Client: The target is a bacterial methylated-DNA--protein-cysteine methyltransferase, with this sequence: MGDMWLAAEPQGVVASGWTRLEPAPGERERTMGGDALEVAEWAAAELRRYFAGELRSFSVPLAPRGTAFQRAVWDALRSIPFGERVAYRDIAAAVGRPQAVRAVGQANRANPLPVFIPCHRVVGADGRLVGYAGANVDLKAWLLHHEANVLRAQAMA

The starting minibinder is: QLLEDFEGDDDGVIVLLRYRNNPYGTRLTMYFFRLDDDGRWELLRKETSPFRREYYERFAEAFAR

A model of the two together, with the target as the first chain:
């Protein structure tokens, strides 16, 4: 099974992803505190709640690095509600570049903060899950199913 | 083994979120790291909490294919 990771700096979460690396144990004189640790704790708690089906939107500050166009696309992605899907063309229109659908797709794939920035909620015009070779397509499908299942469970409660 | 998938600043903290199975269910362990002066990731904290089995099964299916 793969593990999820995140990286935080004082201004916010700057990266996330999946890995199979084992943590290396270490013993060092501990240095406590700092705004980055507080952000990391906040982000980790929100990820735990998201995967537990207890959280639908992230409040932790996000600080992705990228071009102005990339950041505009990523900001537009954050407006897609939990459990909903939109087409790449909808994002292109939202960022004022309706002809830039391929560039939106590239920016979506370059998302440095998967899960926190919901690139999984953007699909092809026919509803197909496009974009990723290998495990990334499987992960996108999993995240969409997770969100759908959370909403279904709450509607039945 | 090192967390080589991340490139961060000296002031950064990395959290690794690991799910483990055992006979009593699934547990989530979080490892918090910072970059030390030698360029290595130093473990700051380890936390373990219960995780609901139903969410683990859906999560594990995405990675078991």
């Amino acid at each position: 099974m793969g593990d999820m990771w995140l990286a935080a700096e004082p201004q916010g979460v700057v990266a996330s992803g999946w890995t199979r690396l084992e943590p290396a144990p270490g013993e060092r004189e501990r240095t406590m505190g700092g705004d980055a640790l507080e952000v990391a704790e906040w982000a980790a708690a929100e990820l735990r709640r998201y995967f537990a089906g207890e959280l639908r939107s992230f409040s932790v500050p996000l600080a992705p690095r990228g071009t102005a166009f990339q950041r505009a696309v990523w900001d537009a992605l954050r407006s897609i509600p939990f459990g909903e899907r939109v087409a790449y063309r909808d994002i292109a229109a939202a960022v004022g570049r309706p002809q830039a659908v391929r560039a939106v797709g590239q920016a979506n794939r370059a998302n440095p903060l998967p899960v926190f920035i919901p690139c999984h909620r953007v699909v092809g015009a026919d509803g197909r899950l496009v974009g990723y070779a290998g495990a990334n397509v499987d992960l996108k499908a999993w995240l969409l199913h997770h969100e759908a299942n959370v909403l279904r469970a709450q509607a039945m409660a | 083994q090192l967390l080589e998938d991340f490139e961060g600043d000296d002031d950064g903290v990395i959290v690794l979120l690991r799910y483990r199975n055992n006979p009593y269910g699934t547990r989530l362990t979080m490892y918090f790291f910072r970059l030390d002066d030698d360029g290595r990731w130093e473990l700051l904290r380890k936390e373990t909490s219960p995780f609901r089995r139903e969410y683990y099964e859906r999560f594990a299916e995405a990675f078991a294919r």

Consultant: All structures and effects on binding discussed here come from computed models of the complex, not from measurements.

Client: The first step mutates the binder with Asp9→Asn in a loop, Val13→Arg in the first strand and Arg58→Asn in the helix. What happens?

Consultant: It ranks lower than the start, which remains the running best. Neither design settles into a reliable position on the target, so contacts cannot explain the drop.

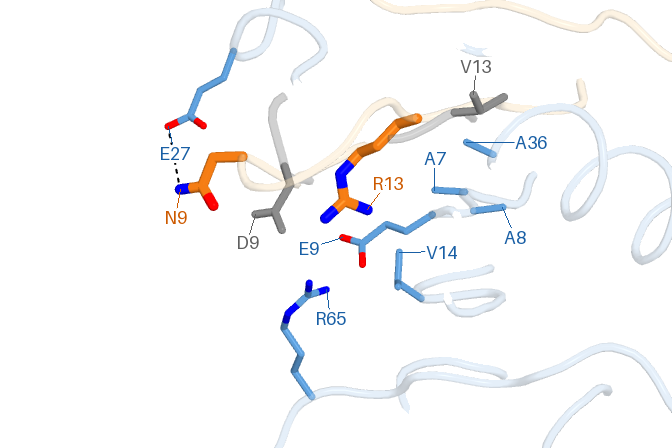
Binder mutations Val13→Arg and Asp9→Asn near target Ala8, Glu9 and Ala36, with old side chains gray, new ones orange and target residues blue. Dashes in these pictures mark polar contacts in a single prediction; the description keeps to bonds found in a majority of the models.

Client: What about Phe33→Tyr, in the second strand?

Consultant: That is predicted to bind better and becomes the running best. The binder now docks convincingly, with Tyr33 hydrogen bonding to the backbone of target Ala24. Tyrosine keeps the ring and adds a hydroxyl, which plausibly anchors it to this target loop.

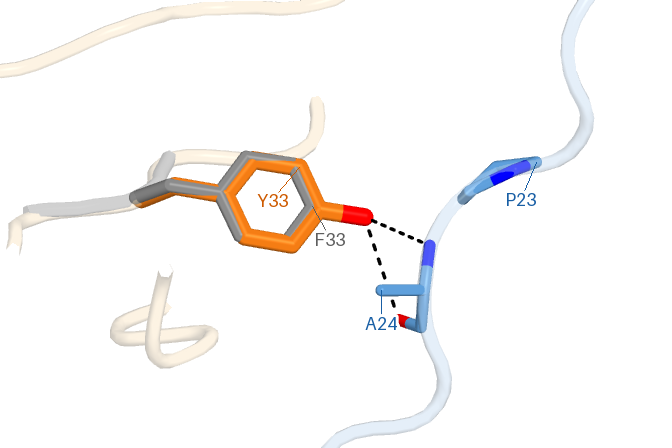
Phe33→Tyr beside target Pro23 and Ala24.

Client: And Val13→Ile with Leu17→Ile, both in the first strand?

Consultant: The pair ranks lower and is dropped. Val13 and Leu17 form backbone hydrogen bonds with target Ala8 and Met4, respectively. Val13 also nestles against target Ala36, Leu37 and Ala40, and Leu17 against Met4 and Leu47. With the isoleucines, the docking becomes uncertain. Shape may matter here as well as hydrophobicity, though either mutation could be responsible.

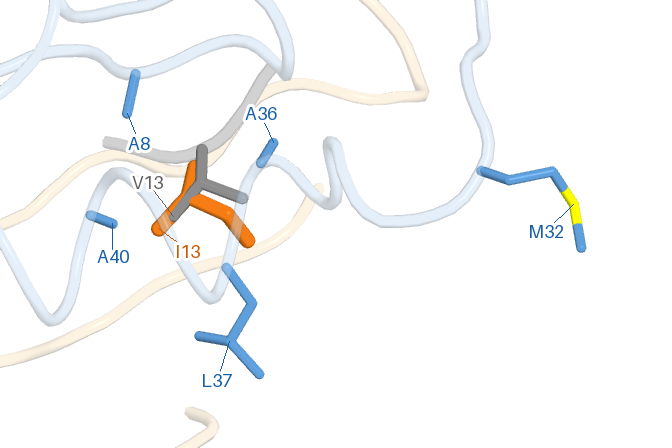
Val13→Ile among target Ala8, Ala36, Leu37 and Ala40.

Client: How does Tyr55→Phe in the helix fare?

Consultant: It ranks about level, so Tyr55 stays. The tyrosine rests against target Ala52 and Val150, the phenylalanine against Ala52 and Gly53. The ring seems sufficient for this contact.

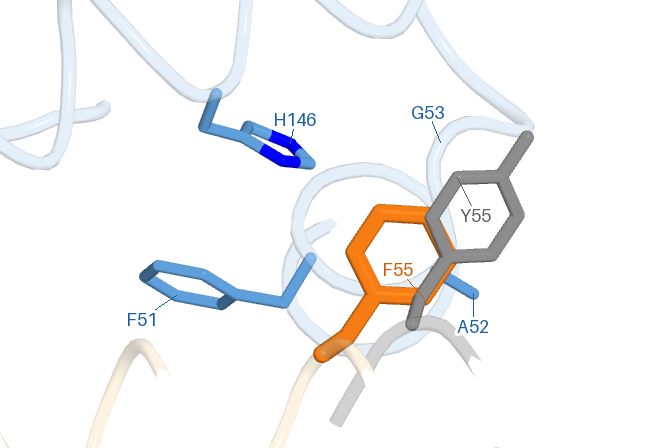
Tyr55→Phe near target Phe51, Ala52 and Gly53, with the old binder overlaid on the new pose.

Client: Next come Tyr19→Arg in the first strand and Arg45→Val in the third.

Consultant: That design is predicted to bind more weakly and is set aside. Tyr19 lies against target Phe51, and Arg45 forms a salt bridge with target Glu41. The mutations put a charge beside an aromatic surface and remove a charge pair. Either could explain why the model no longer places the binder reliably.

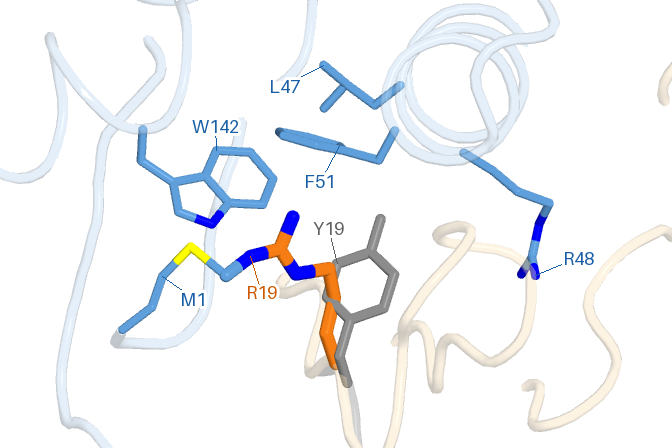
Tyr19→Arg near target Leu47, Arg48 and Phe51.

Client: What do Leu2→Pro and Leu3→Phe at the N-terminus do, together with Phe59→Leu in the helix?

Consultant: They rank higher, and all three are kept. Pro2 gives up the leucine's contacts with target Trp5, Thr19 and Leu21, while Phe3 newly reaches Thr19. Leu59 touches target Phe51 as well as Trp142, which Phe59 already meets, so a flexible aliphatic chain may suit that aromatic patch. The backbone of binder Arg65 also gains hydrogen bonds to target Met1 and Arg20. No single mutation can take the credit.

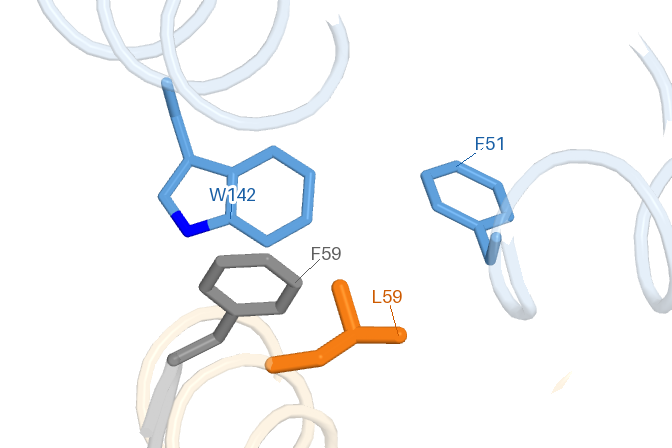
Phe59→Leu beside target Phe51 and Trp142, with the old binder overlaid on the new pose.

Client: Suppose we reverse a charge in the second strand, with Arg34→Glu.

Consultant: Predicted binding is essentially unchanged, and Arg34 stays. It only grazes target Thr31, and the glutamate finds no lasting partner, so charge probably matters little here.

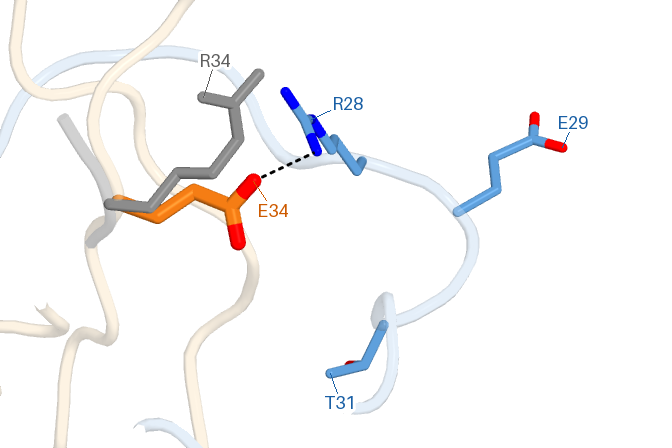
Arg34→Glu near target Arg28, Glu29 and Thr31.

Client: How about Glu4→Gln and Phe6→His in the N-terminal loop, plus Glu42→Tyr in the third strand?

Consultant: This step ranks lower and is discarded. Phe6 leans on target Trp5, whereas the more polar histidine merely brushes Glu9. Positions 4 and 42 hold no stable contact before or after. The binder also shifts, and its Arg20 loses a salt bridge to target Asp3. Losing the aromatic contact may contribute, but that mutation is not isolated.

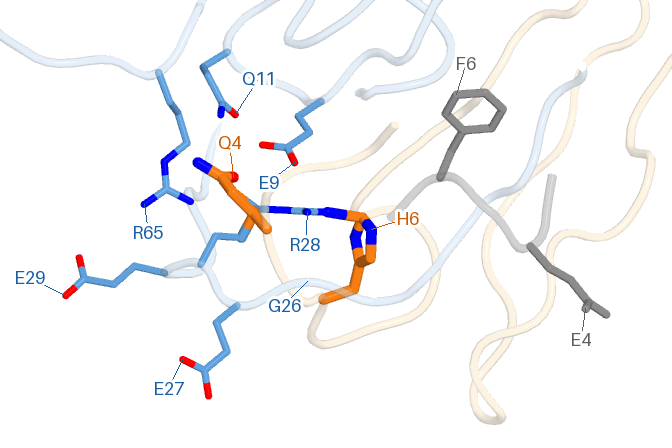
Phe6→His and Glu4→Gln near target Glu9 and Gln11, with the old binder overlaid on the new pose.

Client: And Leu16→Ile with Leu44→Ile, in the first and third strands?

Consultant: Predicted binding is tighter, making this the running best. Ile16 keeps the leucine's contacts with target Asp3 and Pro23, and position 44 still only skims the area around target Glu29 and Thr31. Elsewhere, binder Gln1 gains a hydrogen bond to target Thr19. The local contacts explain little, but beta-branched residues favor strands and may steady the binder's sheet.

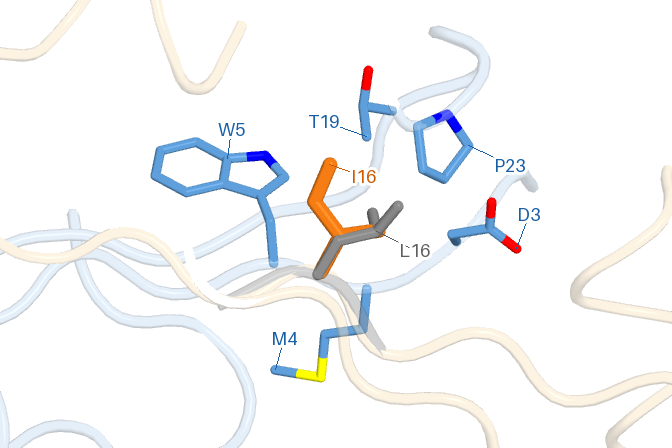
Leu16→Ile near target Asp3, Trp5 and Pro23.

Client: What does Tyr55→Phe do in this background?

Consultant: The ranking hardly moves, so the tyrosine remains. It now hydrogen bonds to target His146, whereas phenylalanine lacks the hydroxyl and settles against Val150. Nonpolar contact may make up for the lost bond.

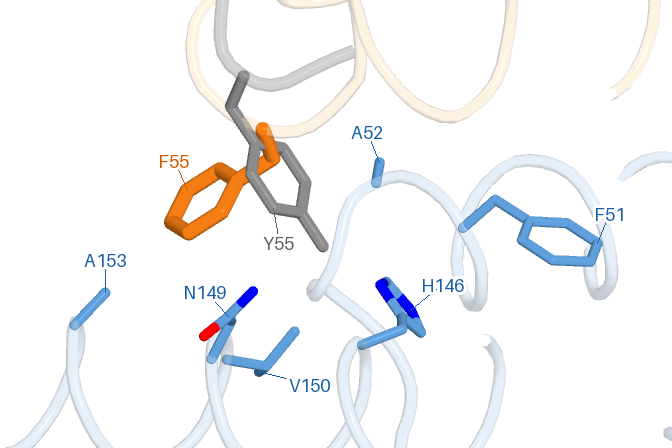
Tyr55→Phe near target His146 and Val150.

Client: What about Glu42→Val, in the third strand?

Consultant: It ranks about the same and is not adopted. Glu42 has no steady partner, and valine only brushes target Glu27 and Glu29. Removing an acid near those acids might seem useful, but the position appears too peripheral.

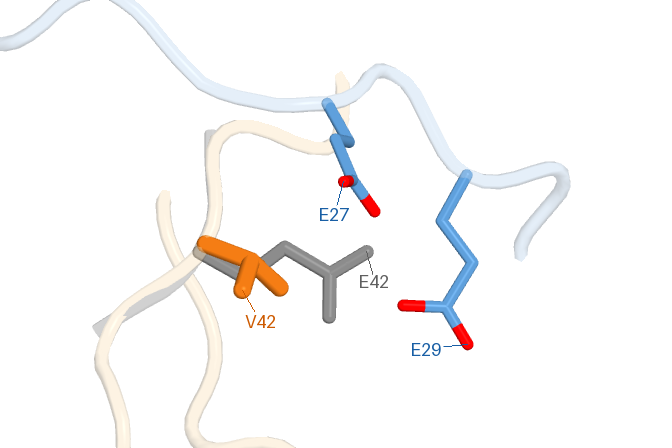
Glu42→Val near target Glu27 and Glu29.

Client: Then Phe32→Gln in the second strand, with Ile44→Val in the third?

Consultant: That is predicted to bind far worse, so neither is kept, and the docking becomes unreliable. Phe32 covers target Leu37, Ala40 and Glu41 on a helix, while Ile44 makes only glancing contacts. Putting a polar amide on that largely nonpolar surface is the likelier cause, although the mutations come together.

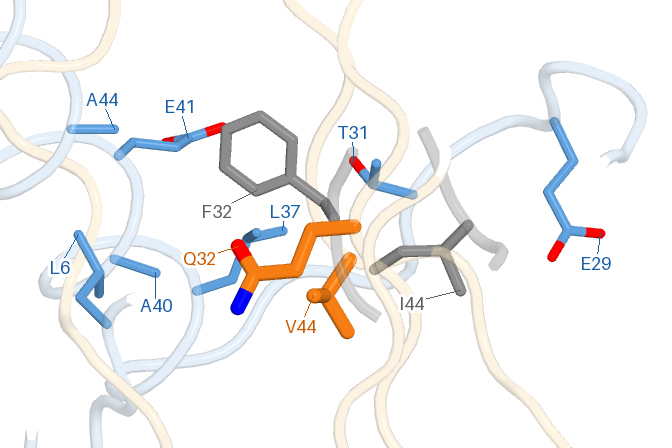
Phe32→Gln and Ile44→Val near target Thr31, Leu37, Ala40 and Glu41, with the variant overlaid on the earlier pose.

Client: How does Pro50→His, in the third strand, turn out?

Consultant: It ranks higher and takes over as the running best. Pro50 just grazes target Arg48, and histidine has no persistent target contact, so the contacts do not explain the gain. Replacing proline restores a backbone NH and could relax the strand.

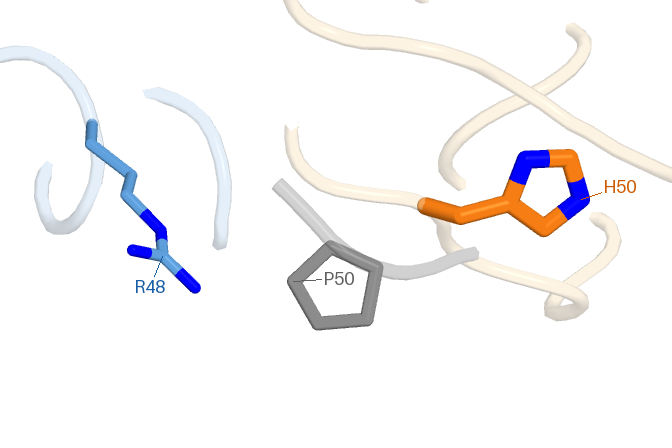
Pro50→His near target Arg48.

Client: Now take Gly8→Ala in a loop, with Tyr33→Leu and Phe51→Tyr in the binder's strands.

Consultant: Together they are predicted to bind about equally well and are not carried forward. Leu33 trades the hydrogen bond to target Ala24 for contact with Pro23. Binder Tyr51 touches target Arg48 more lightly than the phenylalanine does, and position 8 still skims target Glu9. The Tyr33 bond thus seems dispensable by this stage, unless the other mutations compensate.

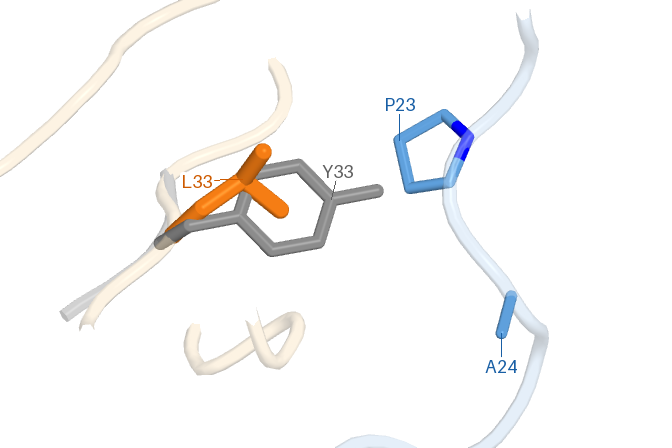
Tyr33→Leu beside target Pro23 and Ala24.

Client: What about Leu17→Lys in the first strand and Tyr55→Leu in the helix?

Consultant: They rank far lower and are rejected, with no dependable docking left. Lysine brings a charge to where Leu17 meets hydrophobic target Leu47. Leu55 lacks both the ring that rests on target Ala52 and the hydroxyl that bonds to His146 and the Phe51 backbone. Either change could be costly.

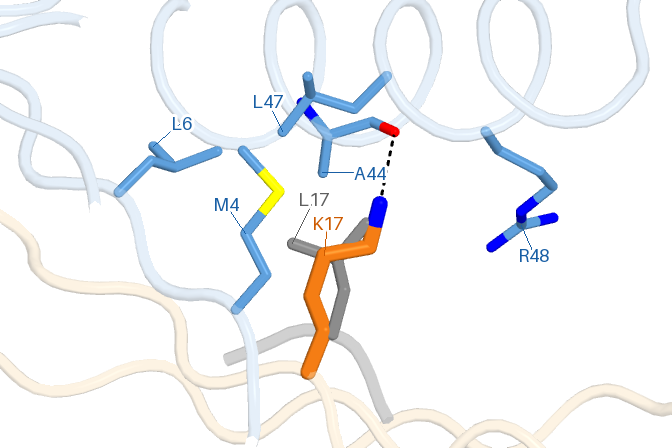
Leu17→Lys among target Met4, Leu6 and Leu47.

Client: And Tyr55→Phe alone, on the current running best?

Consultant: Again the ranking is level, and Tyr55 stays. Phenylalanine forfeits the hydrogen bonds but lies against target Phe51, Ala52 and His146. The hydroxyl looks optional as long as the ring is present.

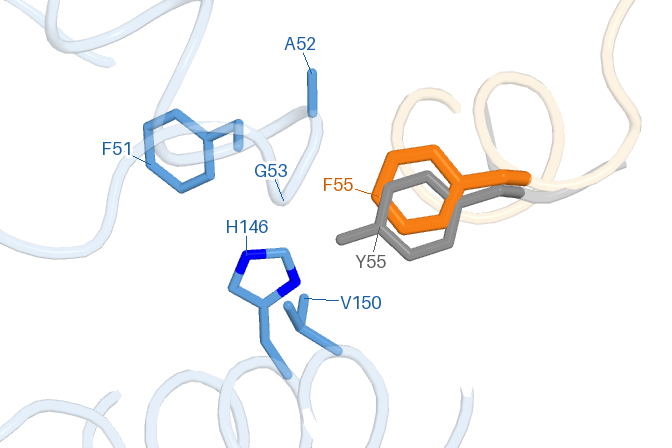
Tyr55→Phe near target Phe51, Ala52 and His146.

Client: What comes of Asp36→Asn in the second strand and Leu43→Tyr in the third?

Consultant: This design is predicted to bind more tightly and becomes the running best. Leu43 reaches only target Gly26, whereas tyrosine spreads across Pro25, Gly26 and Arg28. Binder Tyr31 also picks up target Pro25, while position 36 stays out of steady contact. A broad ring on this loop is a plausible reason, though Asn36 could help indirectly.

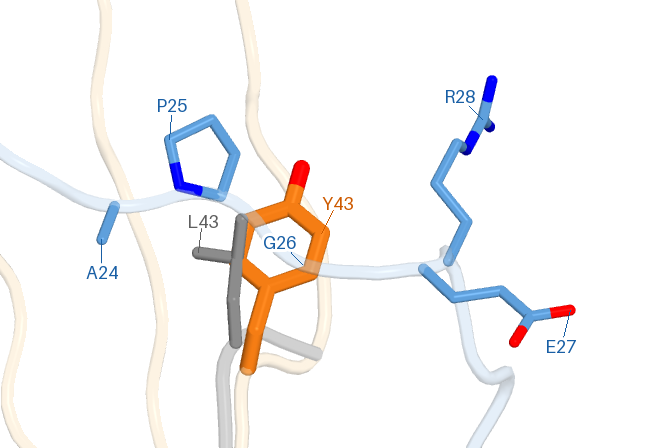
Leu43→Tyr beside target Pro25, Gly26 and Arg28.

Client: And Ile44→Val with Arg65→Gln, at the C-terminus?

Consultant: The pair ranks much the same and is left out. Val44 exchanges contact with target Thr31 for Met32 and a backbone hydrogen bond to Arg30. Gln65 keeps the backbone bond to target Arg20 but loses the one to Met1. Valine being tolerated here strengthens the suspicion that Phe32→Gln causes the earlier large drop.

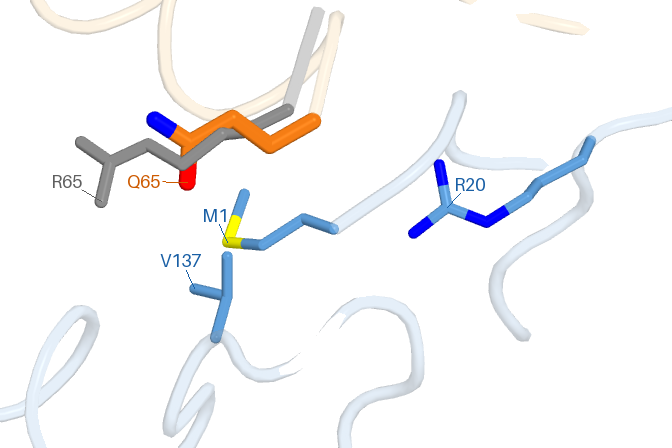
Arg65→Gln near target Met1 and Arg20.

Client: Which design is best overall?

Consultant: The one from the Asp36→Asn and Leu43→Tyr step, which ranks far above the start and has a confidently predicted interface. It also carries Leu2→Pro, Leu3→Phe, Leu16→Ile, Phe33→Tyr, Leu44→Ile, Pro50→His and Phe59→Leu.

Its sequence is: QPFEDFEGDDDGVIVILRYRNNPYGTRLTMYFYRLNDDGRWEYIRKETSHFRREYYERLAEAFAR

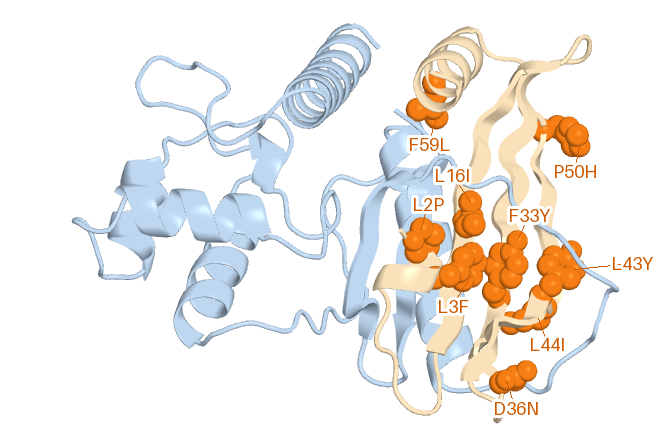
The final complex, with the target pale blue, the binder pale orange and side chains that differ from the start as orange spheres.

Client: So what does this target want from a binder?

Consultant: The predictions favor a strand that pairs with the target's own, with binder Val13, Val15 and Leu17 bonding to the backbone of target Ala8, Leu6 and Met4. Those nonpolar side chains, along with binder Phe32, cover the target helix from Ala36 to Leu47. Binder Tyr31, Tyr33 and Tyr43 line the target loop from Pro23 to Arg28. On the binder's helix, an aromatic ring at 55 and hydrophobic Leu59 and Phe63 suit the patch around target Phe51, Trp142 and His146. Binder Arg18 and Arg20 complement target Asp3, as Arg45 does Glu41.

The models argue against polar or charged residues at binder positions 6, 17, 19 and 32, reshaping Val13 or Leu17, and losing Arg45 or the ring at 55, although each warning rests on combined mutations. Changing the charge alone at peripheral positions 34 or 42 brings no predicted benefit.